The target is a VOC domain-containing protein from Methanobacteriaceae.

Target sequence: MKIKYNTMIVKNMDESLKFYTETLDFEIDSQYDLPQAKIILLKGEGDAMIELIQNKVHETGLYSIGMDVEDMNAEVEKLKSRGIEFVMEPVDINAGSMALFKDPNGVNIVLVKHS

Starting minibinder: GRVSKKELLRRLFEVNPELALFFVMFFREDLPQDAEFPEELVEEVIRALSRAPREGPRPAFRAMGKLAGLGPGDQDKAAKAFAKAYVDEVRRRQ

Structure prediction before any mutation:
Amino acid sequence: MKIKYNTMIVKNMDESLKFYTETLDFEIDSQYDLPQAKIILLKGEGDAMIELIQNKVHETGLYSIGMDVEDMNAEVEKLKSRGIEFVMEPVDINAGSMALFKDPNGVNIVLVKHS
Amino acid sequence: GRVSKKELLRRLFEVNPELALFFVMFFREDLPQDAEFPEELVEEVIRALSRAPREGPRPAFRAMGKLAGLGPGDQDKAAKAFAKAYVDEVRRRQ
């Protein structure tokens, strides 16, 4: 499986954005500055992206990791045999299929198989 | 008219930021960055979202799936699964 998105809730978007763009040389892929939320998607050299979200509702920290899989059924079967209990078993979406489980820290692990 | 992705996100986070974050997580792959949406479909999503505290989140996920282009059969299947995942998350936090 291949990491695509890492979503983090941040407390100060200006501070975080300066760190990732100026100190780490990431580029802004997309940006939404909304009255109730700020959402910034950052890209580096690889395919994986960092998504920063600031809102007043969610606690800071790693919220989710999105991963591309090549064979959803095989991956789900393997993970279940290793003790994973899925919060959401595979569901069809336009882009393919999606499944969800939690890591030991409560981070959302989202699997996506593209059609 | 048509509604931009930015304006859609603004309305979602204004009405229900908890569900809005789940919409971002679950529909990311089906909502391109420069997408625009028919106003009537966006209004359907927002109405269902505002009723979610009383009626539950499943109608809101169904409306969002329709907005994102899911066919009718997939809309209900996905909404059931997404709503359960959301309710389980809310229960876990309490």

Every structure and binding outcome here comes from prediction, not measurement.

Problem: The starting binder is the first reference, meaning the best design so far. How does it fare with tyrosine in place of Lys5, alanine in place of Phe13, isoleucine in place of Leu21 and leucine in place of Phe82?

Solution: Predicted binding is greatly reduced, and no reliable pose emerges. In the reference, Lys5 and Phe13 of helix 1 cover target Tyr32, Ala37 and Ile39, Leu21 of helix 2 meets target Ile53, His58 and Tyr63, and Phe82 of helix 5 meets target Met88. Removing two aromatic rings may cost too much packing, though no single edit can be blamed.

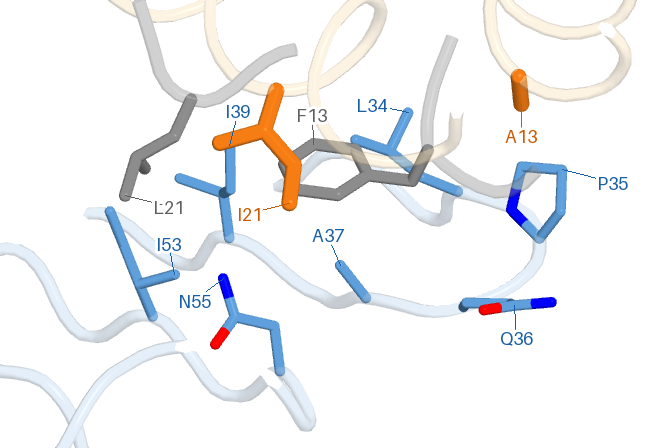
Isoleucine in place of Leu21 and alanine in place of Phe13 near target Ala37, Ile39 and Ile53, with old side chains gray, new ones orange and target residues blue. Dashes in these pictures mark polar contacts in a single prediction; the text follows the consensus of the predictions, so the two can differ.

Problem: What about methionine in place of Leu9, isoleucine in place of Phe22, arginine in place of Lys84 and alanine in place of Arg92?

Solution: The design ranks far lower. Met9 still rests on target Tyr32, and positions 22 and 84 had little contact to lose. Ala92 even removes a positive charge near target Lys102. Binder Lys5, Lys6 and Met25 each lose a contact, but the size of the drop is unexplained.

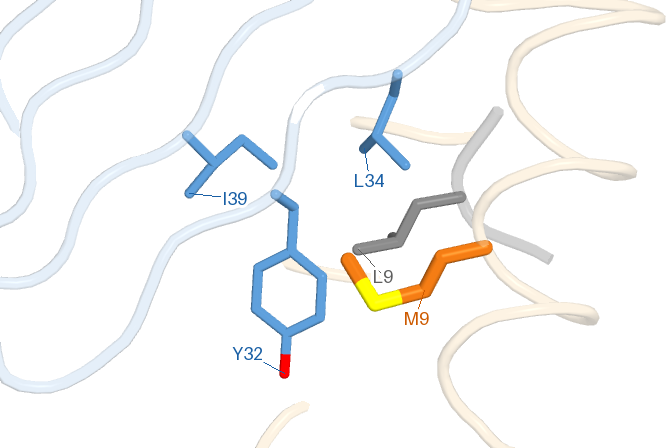
Methionine in place of Leu9 beside target Tyr32 and Leu34.

Problem: What follows from valine in place of each of Lys5, Lys6 and Phe82, with tyrosine in place of Ala85?

Solution: A large loss of affinity is expected. Tyr85, in helix 5, gains hydrogen bonds to target Lys102 and Asn108. The short valines, however, cover less of target Tyr32, Leu34 and Met88, and binder Asp30 loses its hydrogen bond to the backbone of target Asn94. The new bonds apparently cannot compensate.

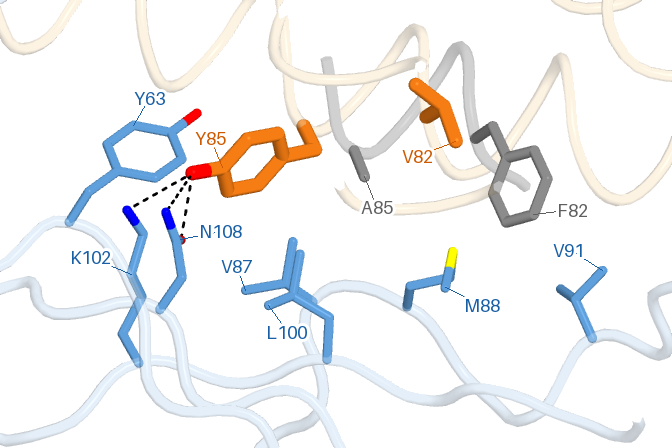
Tyrosine in place of Ala85 and valine in place of Phe82 near target Met88, Lys102 and Asn108.

Problem: How does the binder do with glutamate in place of Pro17, asparagine in place of Met25, leucine in place of Gln33 and valine in place of Ala85?

Solution: These edits are predicted to impair binding severely. Met25, in helix 2, lay against target Tyr63, Asn108 and Val110. Asn25 keeps only Tyr63 and adds a hydrogen bond to target Ser64, perhaps a poor trade for nonpolar packing. Glu17 adds contact with target Gln36, while Leu33 and Val85 only graze the surface.

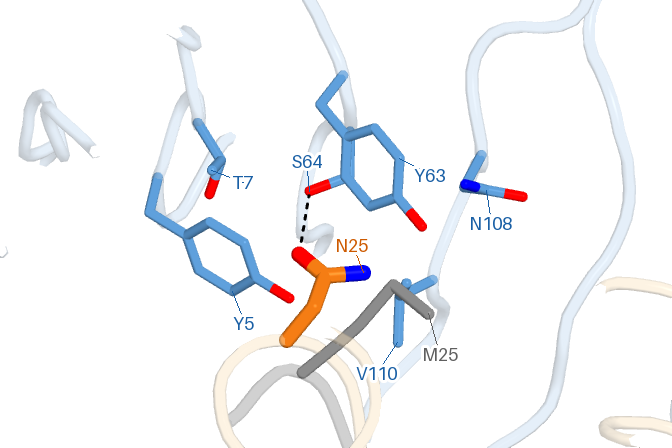
Asparagine in place of Met25 near target Tyr63, Ser64 and Val110.

Problem: What happens with glutamate in place of Leu21, methionine in place of Asp30, and tyrosine in place of both Leu70 and Ala85?

Solution: The design ranks far lower, and its pose shifts. Glu21 gives up target Ile53 and Tyr63 and hydrogen-bonds to target Asn55, suggesting that a charge sits poorly on this largely nonpolar patch. Met30's side chain cannot reproduce Asp30's bonds to the backbone of target Asn94 and Ala95. Tyr70 leaves target Asn94, while Tyr85 again bonds to target Asn108.

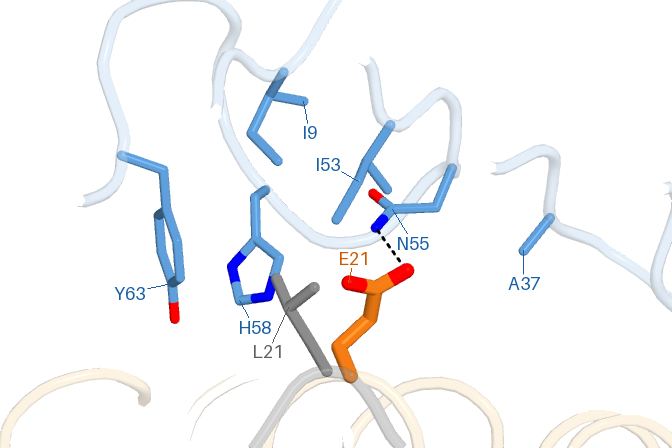
Glutamate in place of Leu21 near target Ile53, Asn55 and His58.

Problem: What is the effect of proline in place of Asp30 and arginine in place of Glu89?

Solution: Predicted binding is sharply reduced, with the binder settling differently. Pro30, in helix 2, touches target Ile93 but forfeits the backbone hydrogen bonds. In helix 5, Arg89 reverses the charge that paired with target Lys102 and lies against target Tyr63 instead. Either loss could matter.

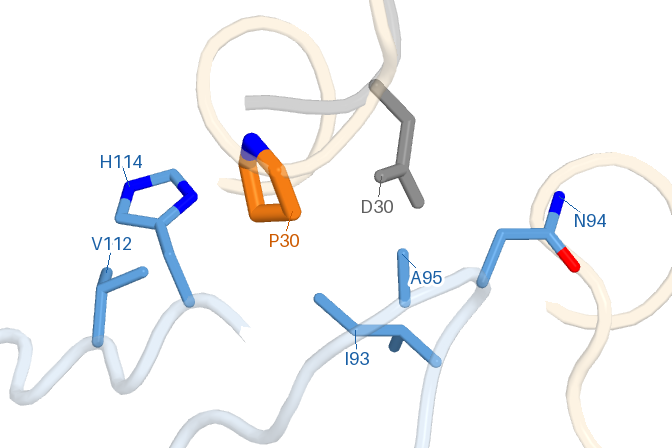
Proline in place of Asp30 beside target Ile93, Asn94 and Ala95.

Problem: How about aspartate in place of both Pro17 and Glu40, glutamate in place of Leu41 and serine in place of Gly71?

Solution: Predicted binding is essentially unchanged, so the reference stays. Asp17 touches target Val57 as the proline did. Positions 40 and 41 in helix 3 and loop position 71 make no lasting target contact before or after, which probably explains the tolerance.

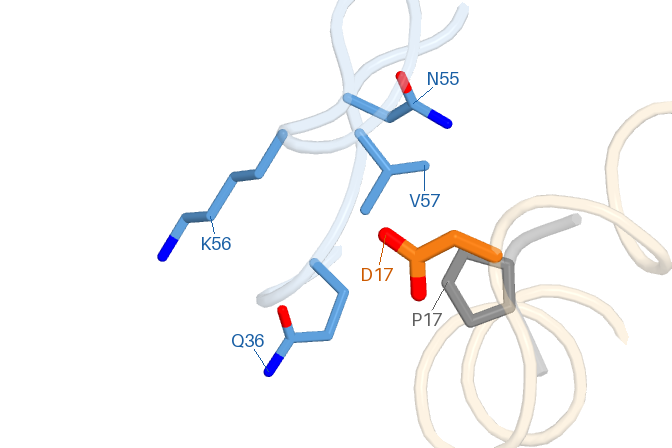
Aspartate in place of Pro17 beside target Val57.

Problem: What comes of leucine in place of Gly69 and tryptophan in place of Glu89?

Solution: The pair is expected to reduce affinity greatly. The backbone of Gly69, in a binder loop, hydrogen-bonded to target Asn94; Leu69 only brushes it, and binder Asp30 loses its bond there too. Trp89 lies against target Tyr63 and Lys102 but cannot form a salt bridge. The added bulk seems not to repay the lost polar contacts.

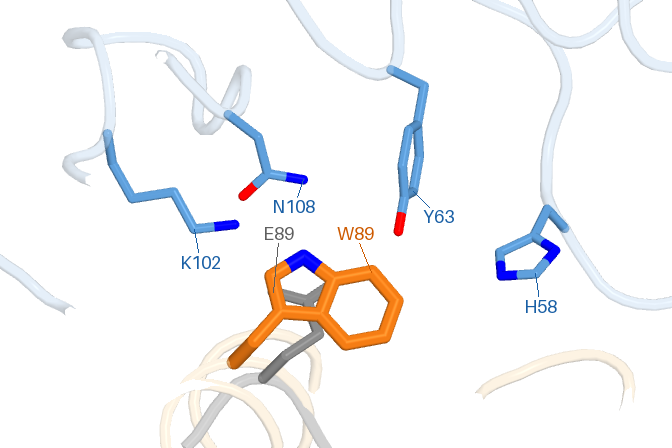
Tryptophan in place of Glu89 near target Tyr63 and Lys102.

Problem: How do methionine in place of Arg28 and arginine in place of Leu70 compare with the reference?

Solution: The design ranks lower. Arg28, in helix 2, packed against target Tyr5 and formed a salt bridge with target Glu51; neutral Met28 does neither. Loop residue Arg70 keeps target Ile93 but leaves Asn94, as does binder Asp30. Both the lost charge pair and the looser hold on this target loop may contribute.

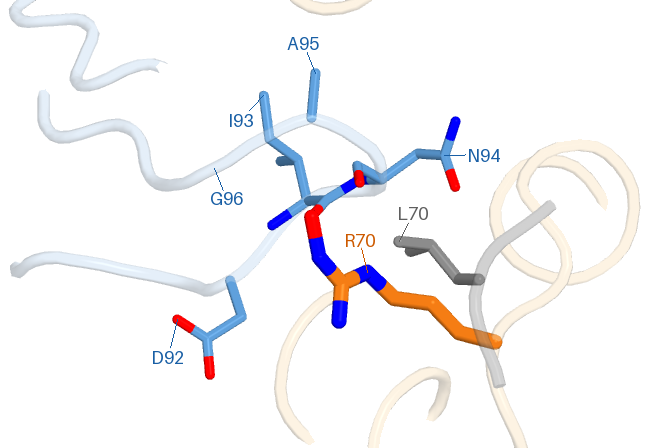
Arginine in place of Leu70 beside target Ile93 and Asn94.

Problem: What results from valine in place of Leu9, tyrosine in place of Glu18, isoleucine in place of Leu70 and histidine in place of Lys84?

Solution: Predicted binding falls steeply, with no dependable pose. Leu9 rested on target Tyr32 and Leu70 on target Ile93 and Asn94, while Glu18 and Lys84 were marginal. Side chains that branch close to the backbone may fit the first two sites poorly, but there are no new contacts to check this against.

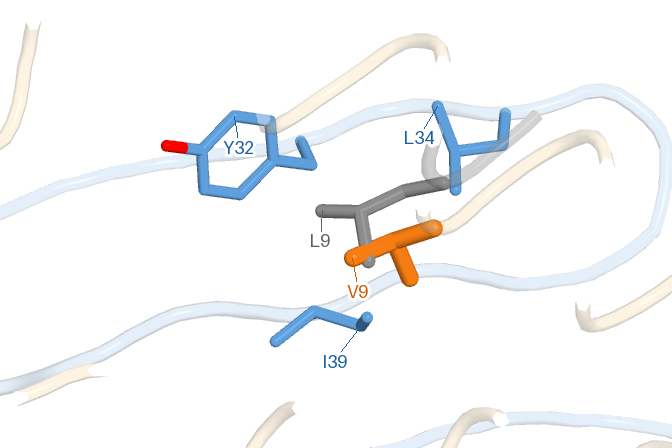
Valine in place of Leu9, laid onto the reference pose near target Tyr32 and Leu34.

Problem: How does the binder fare with isoleucine in place of Leu9, lysine in place of Arg10, tyrosine in place of Glu14 and leucine in place of Phe22?

Solution: It ranks far lower. Helix 1 actually gains contacts: Ile9 and Lys10 reach target Leu34, and Tyr14 reaches target Gln36. Leu22 remains marginal. Binder Lys5 leaves target Tyr32, and the salt bridge to target Lys102 passes from binder Glu89 to Asp88. None of this clearly accounts for the drop.

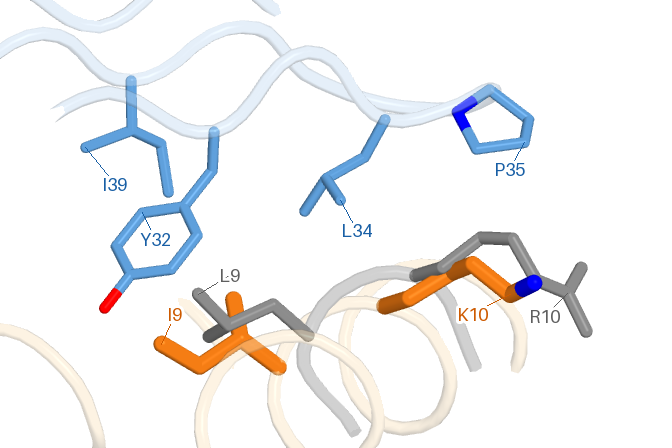
Isoleucine in place of Leu9 and lysine in place of Arg10 near target Tyr32, Leu34 and Pro35.

Problem: What about phenylalanine in place of Lys6 and arginine in place of Ala85?

Solution: The edits are predicted to impair binding substantially. Phe6 keeps the lysine's contacts with target Tyr32 and Leu34. Arg85 hydrogen-bonds to target Asn108 but brings a positive charge close to target Lys102, and binder Met25 and Phe26 lose packing nearby. Every design so far that enlarges Ala85 ranks far lower, hinting at crowding, although each carries other edits.

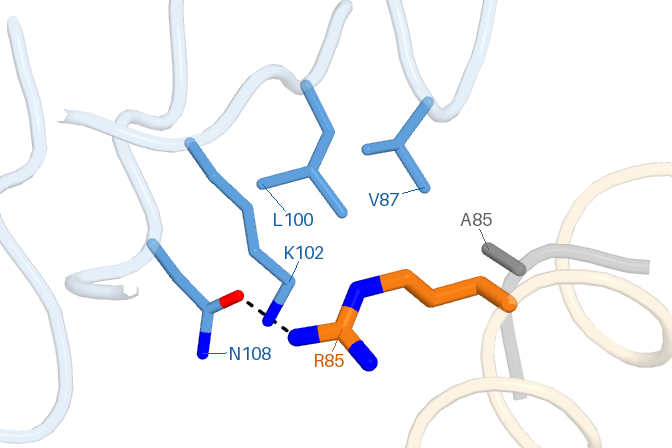
Arginine in place of Ala85 near target Leu100, Lys102 and Asn108.

Problem: What happens with lysine in place of both Arg10 and Glu18, glutamine in place of Arg28 and leucine in place of Asp30?

Solution: Predicted binding is reduced, and the pose moves. Gln28 makes a neutral hydrogen bond to target Glu51 instead of a salt bridge. Leu30 exchanges the backbone bonds for packing on target Ile93, Met98 and Val112, while Lys10 and Lys18 meet target Leu34 and Val57. Each replacement of Asp30 has come with a shifted pose, suggesting that it helps position the binder.

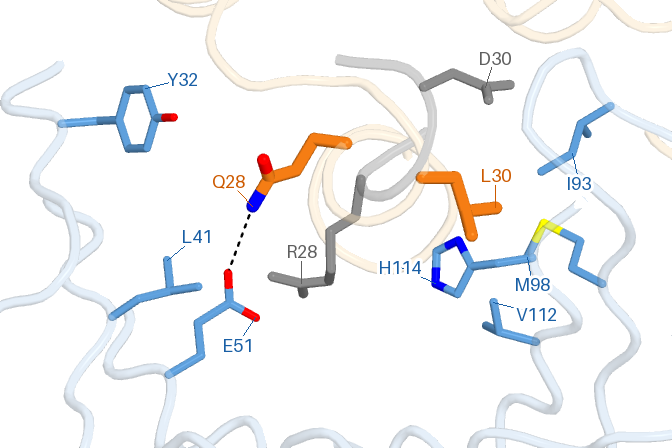
Leucine in place of Asp30 and glutamine in place of Arg28 near target Glu51, Ile93 and Met98.

Problem: What is the effect of leucine in place of Arg28 and glutamine in place of Leu70?

Solution: They are expected to reduce affinity. Gln70 keeps target Ile93 and Asn94 and adds a hydrogen bond to the backbone of target Asp92. Leu28, however, hardly reaches target Glu51, and binder Asp30 loses target Asn94. The missing Arg28 salt bridge is a plausible common cause whenever this position is edited.

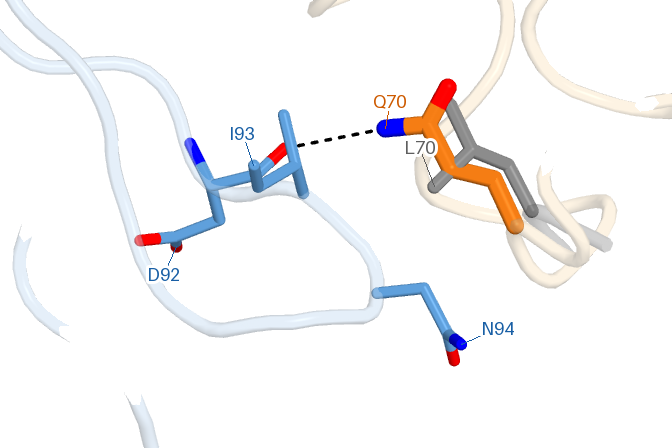
Glutamine in place of Leu70 beside target Asp92, Ile93 and Asn94.

Problem: How do tyrosine in place of Gln33 and aspartate in place of Arg92 fare?

Solution: The design ranks lower. Tyr33, in a binder loop, packs against target Tyr32, which the glutamine only skimmed. Binder Asp92 removes the like-charge pairing with target Lys102 but forms no stable contact. Both changes look harmless, so the contacts leave this result unexplained.

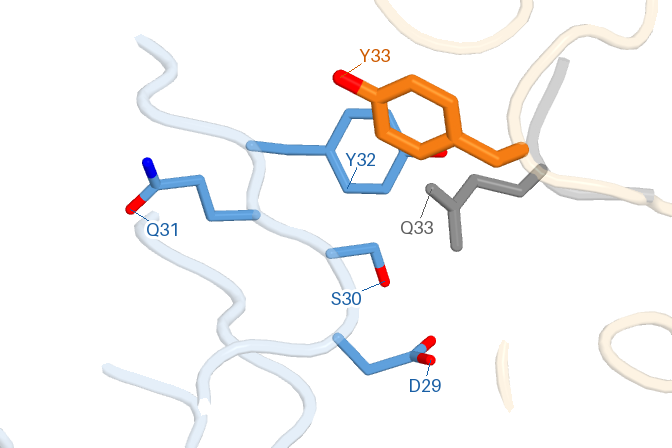
Tyrosine in place of Gln33 beside target Ser30 and Tyr32.

Problem: What follows from aspartate in place of Lys6, methionine in place of Leu9, histidine in place of Val24 and phenylalanine in place of Leu70?

Solution: This set is predicted to improve binding and becomes the reference. His24, in helix 2, hydrogen-bonds to target Glu51, which the valine scarcely touched. Met9 spans target Tyr32 and Leu34 as Asp6 withdraws, and Phe70 keeps target Ile93 and Asn94. Giving the target's carboxylate another partner may help, but the credit belongs to the group; Met9 also appeared in a design that ranked far lower.

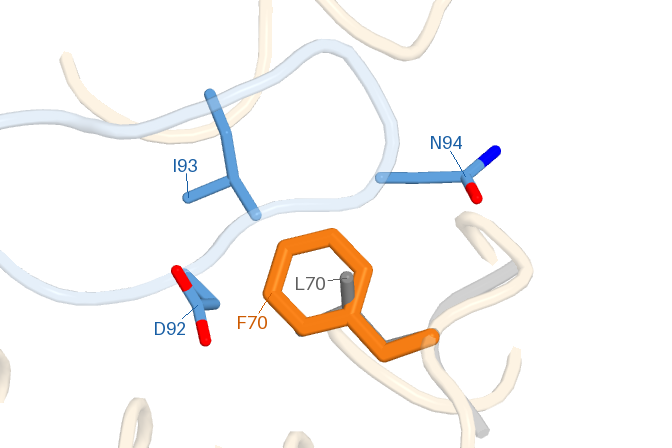
Phenylalanine in place of Leu70 beside target Ile93 and Asn94.

Problem: How does this reference respond to lysine in place of Glu18 and arginine in place of Phe22?

Solution: Predicted binding is about the same, and neither edit is kept. In helix 2, Lys18 extends from target Val57 to His58, and Arg22 hydrogen-bonds to target Tyr63. These gains may be offset by Arg22's closeness to positively charged target Lys102 and by helix 1 losing its backbone bonds to target Gln36.

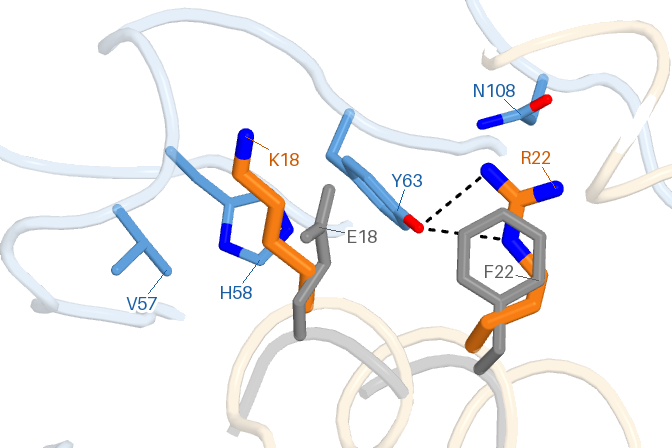
Lysine in place of Glu18 and arginine in place of Phe22 near target Val57, His58 and Tyr63.

Problem: What about methionine in place of both Phe13 and Phe26, glutamine in place of Gly69 and arginine in place of Ala81?

Solution: The design ranks far lower, in an altered pose. Phe13 covered target Leu34, Ala37 and Ile39, whereas Met13 meets only target Gln36. Met26 keeps target Met98 but leaves Leu100, Gln69 gains target Asp92 and Ile93, and Arg81 loses target Met88. Flexible chains may fill these nonpolar sites less well than the rings did.

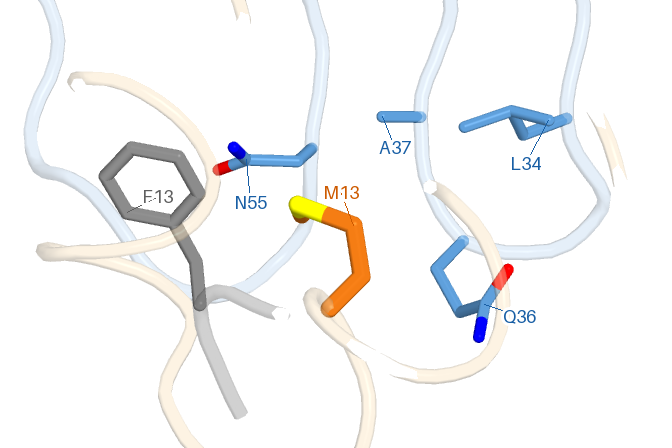
Methionine in place of Phe13 near target Leu34, Gln36 and Ala37, with the old binder laid onto the new pose.

Problem: What comes of glutamate in place of Asp6 and phenylalanine in place of Leu21?

Solution: The pair is expected to enhance affinity and becomes the reference. The longer Glu6 restores packing on target Tyr32. Phe21 keeps the leucine's contacts with target His58 and Tyr63 and also reaches target Ile9 and Ile53. A broad ring plausibly fills this patch better than leucine, isoleucine or glutamate, although Glu6 may share the credit.

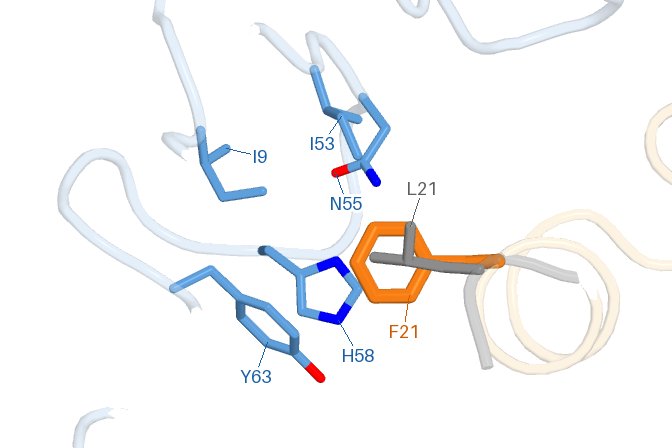
Phenylalanine in place of Leu21 among target Ile9, Ile53, His58 and Tyr63.

This design is the best overall. It carries Glu6, Met9, Phe21, His24 and Phe70, has a confidently predicted interface and ranks far above the start.

Final sequence: GRVSKEELMRRLFEVNPELAFFFHMFFREDLPQDAEFPEELVEEVIRALSRAPREGPRPAFRAMGKLAGFGPGDQDKAAKAFAKAYVDEVRRRQ

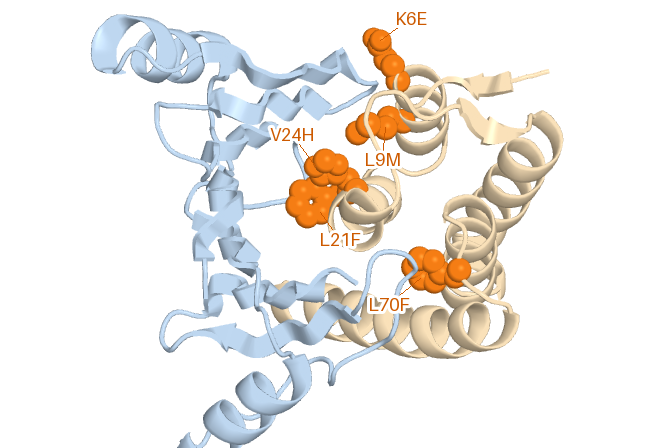
The final complex, with the target pale blue, the binder pale orange and side chains that differ from the start as orange spheres.

The predictions favor a binder that combines broad nonpolar packing with a few well-placed polar groups, though edits made in groups leave each position's share uncertain. The packing comes from Phe21 against target Ile9, Ile53, His58 and Tyr63, Met9 and Phe13 along target Tyr32 to Ala37, Phe70 on target Ile93 and Asn94, and Phe82 on target Met88, Val91 and Met98. The favored polar groups are a positive Arg28 and a hydrogen-bonding His24 at target Glu51, Asp30 on the backbone of target Asn94 and Ala95, and an acidic residue at binder position 89, near target Tyr63 and Lys102.

The predictions argue against giving up the binder's rings at 13 and 82, placing a charge at 21, replacing Arg28 or Asp30, and enlarging Gly69 or Ala85. They also suggest caution with positive charges near target Lys102, and show that a new contact alone is no sign of a higher-ranking design.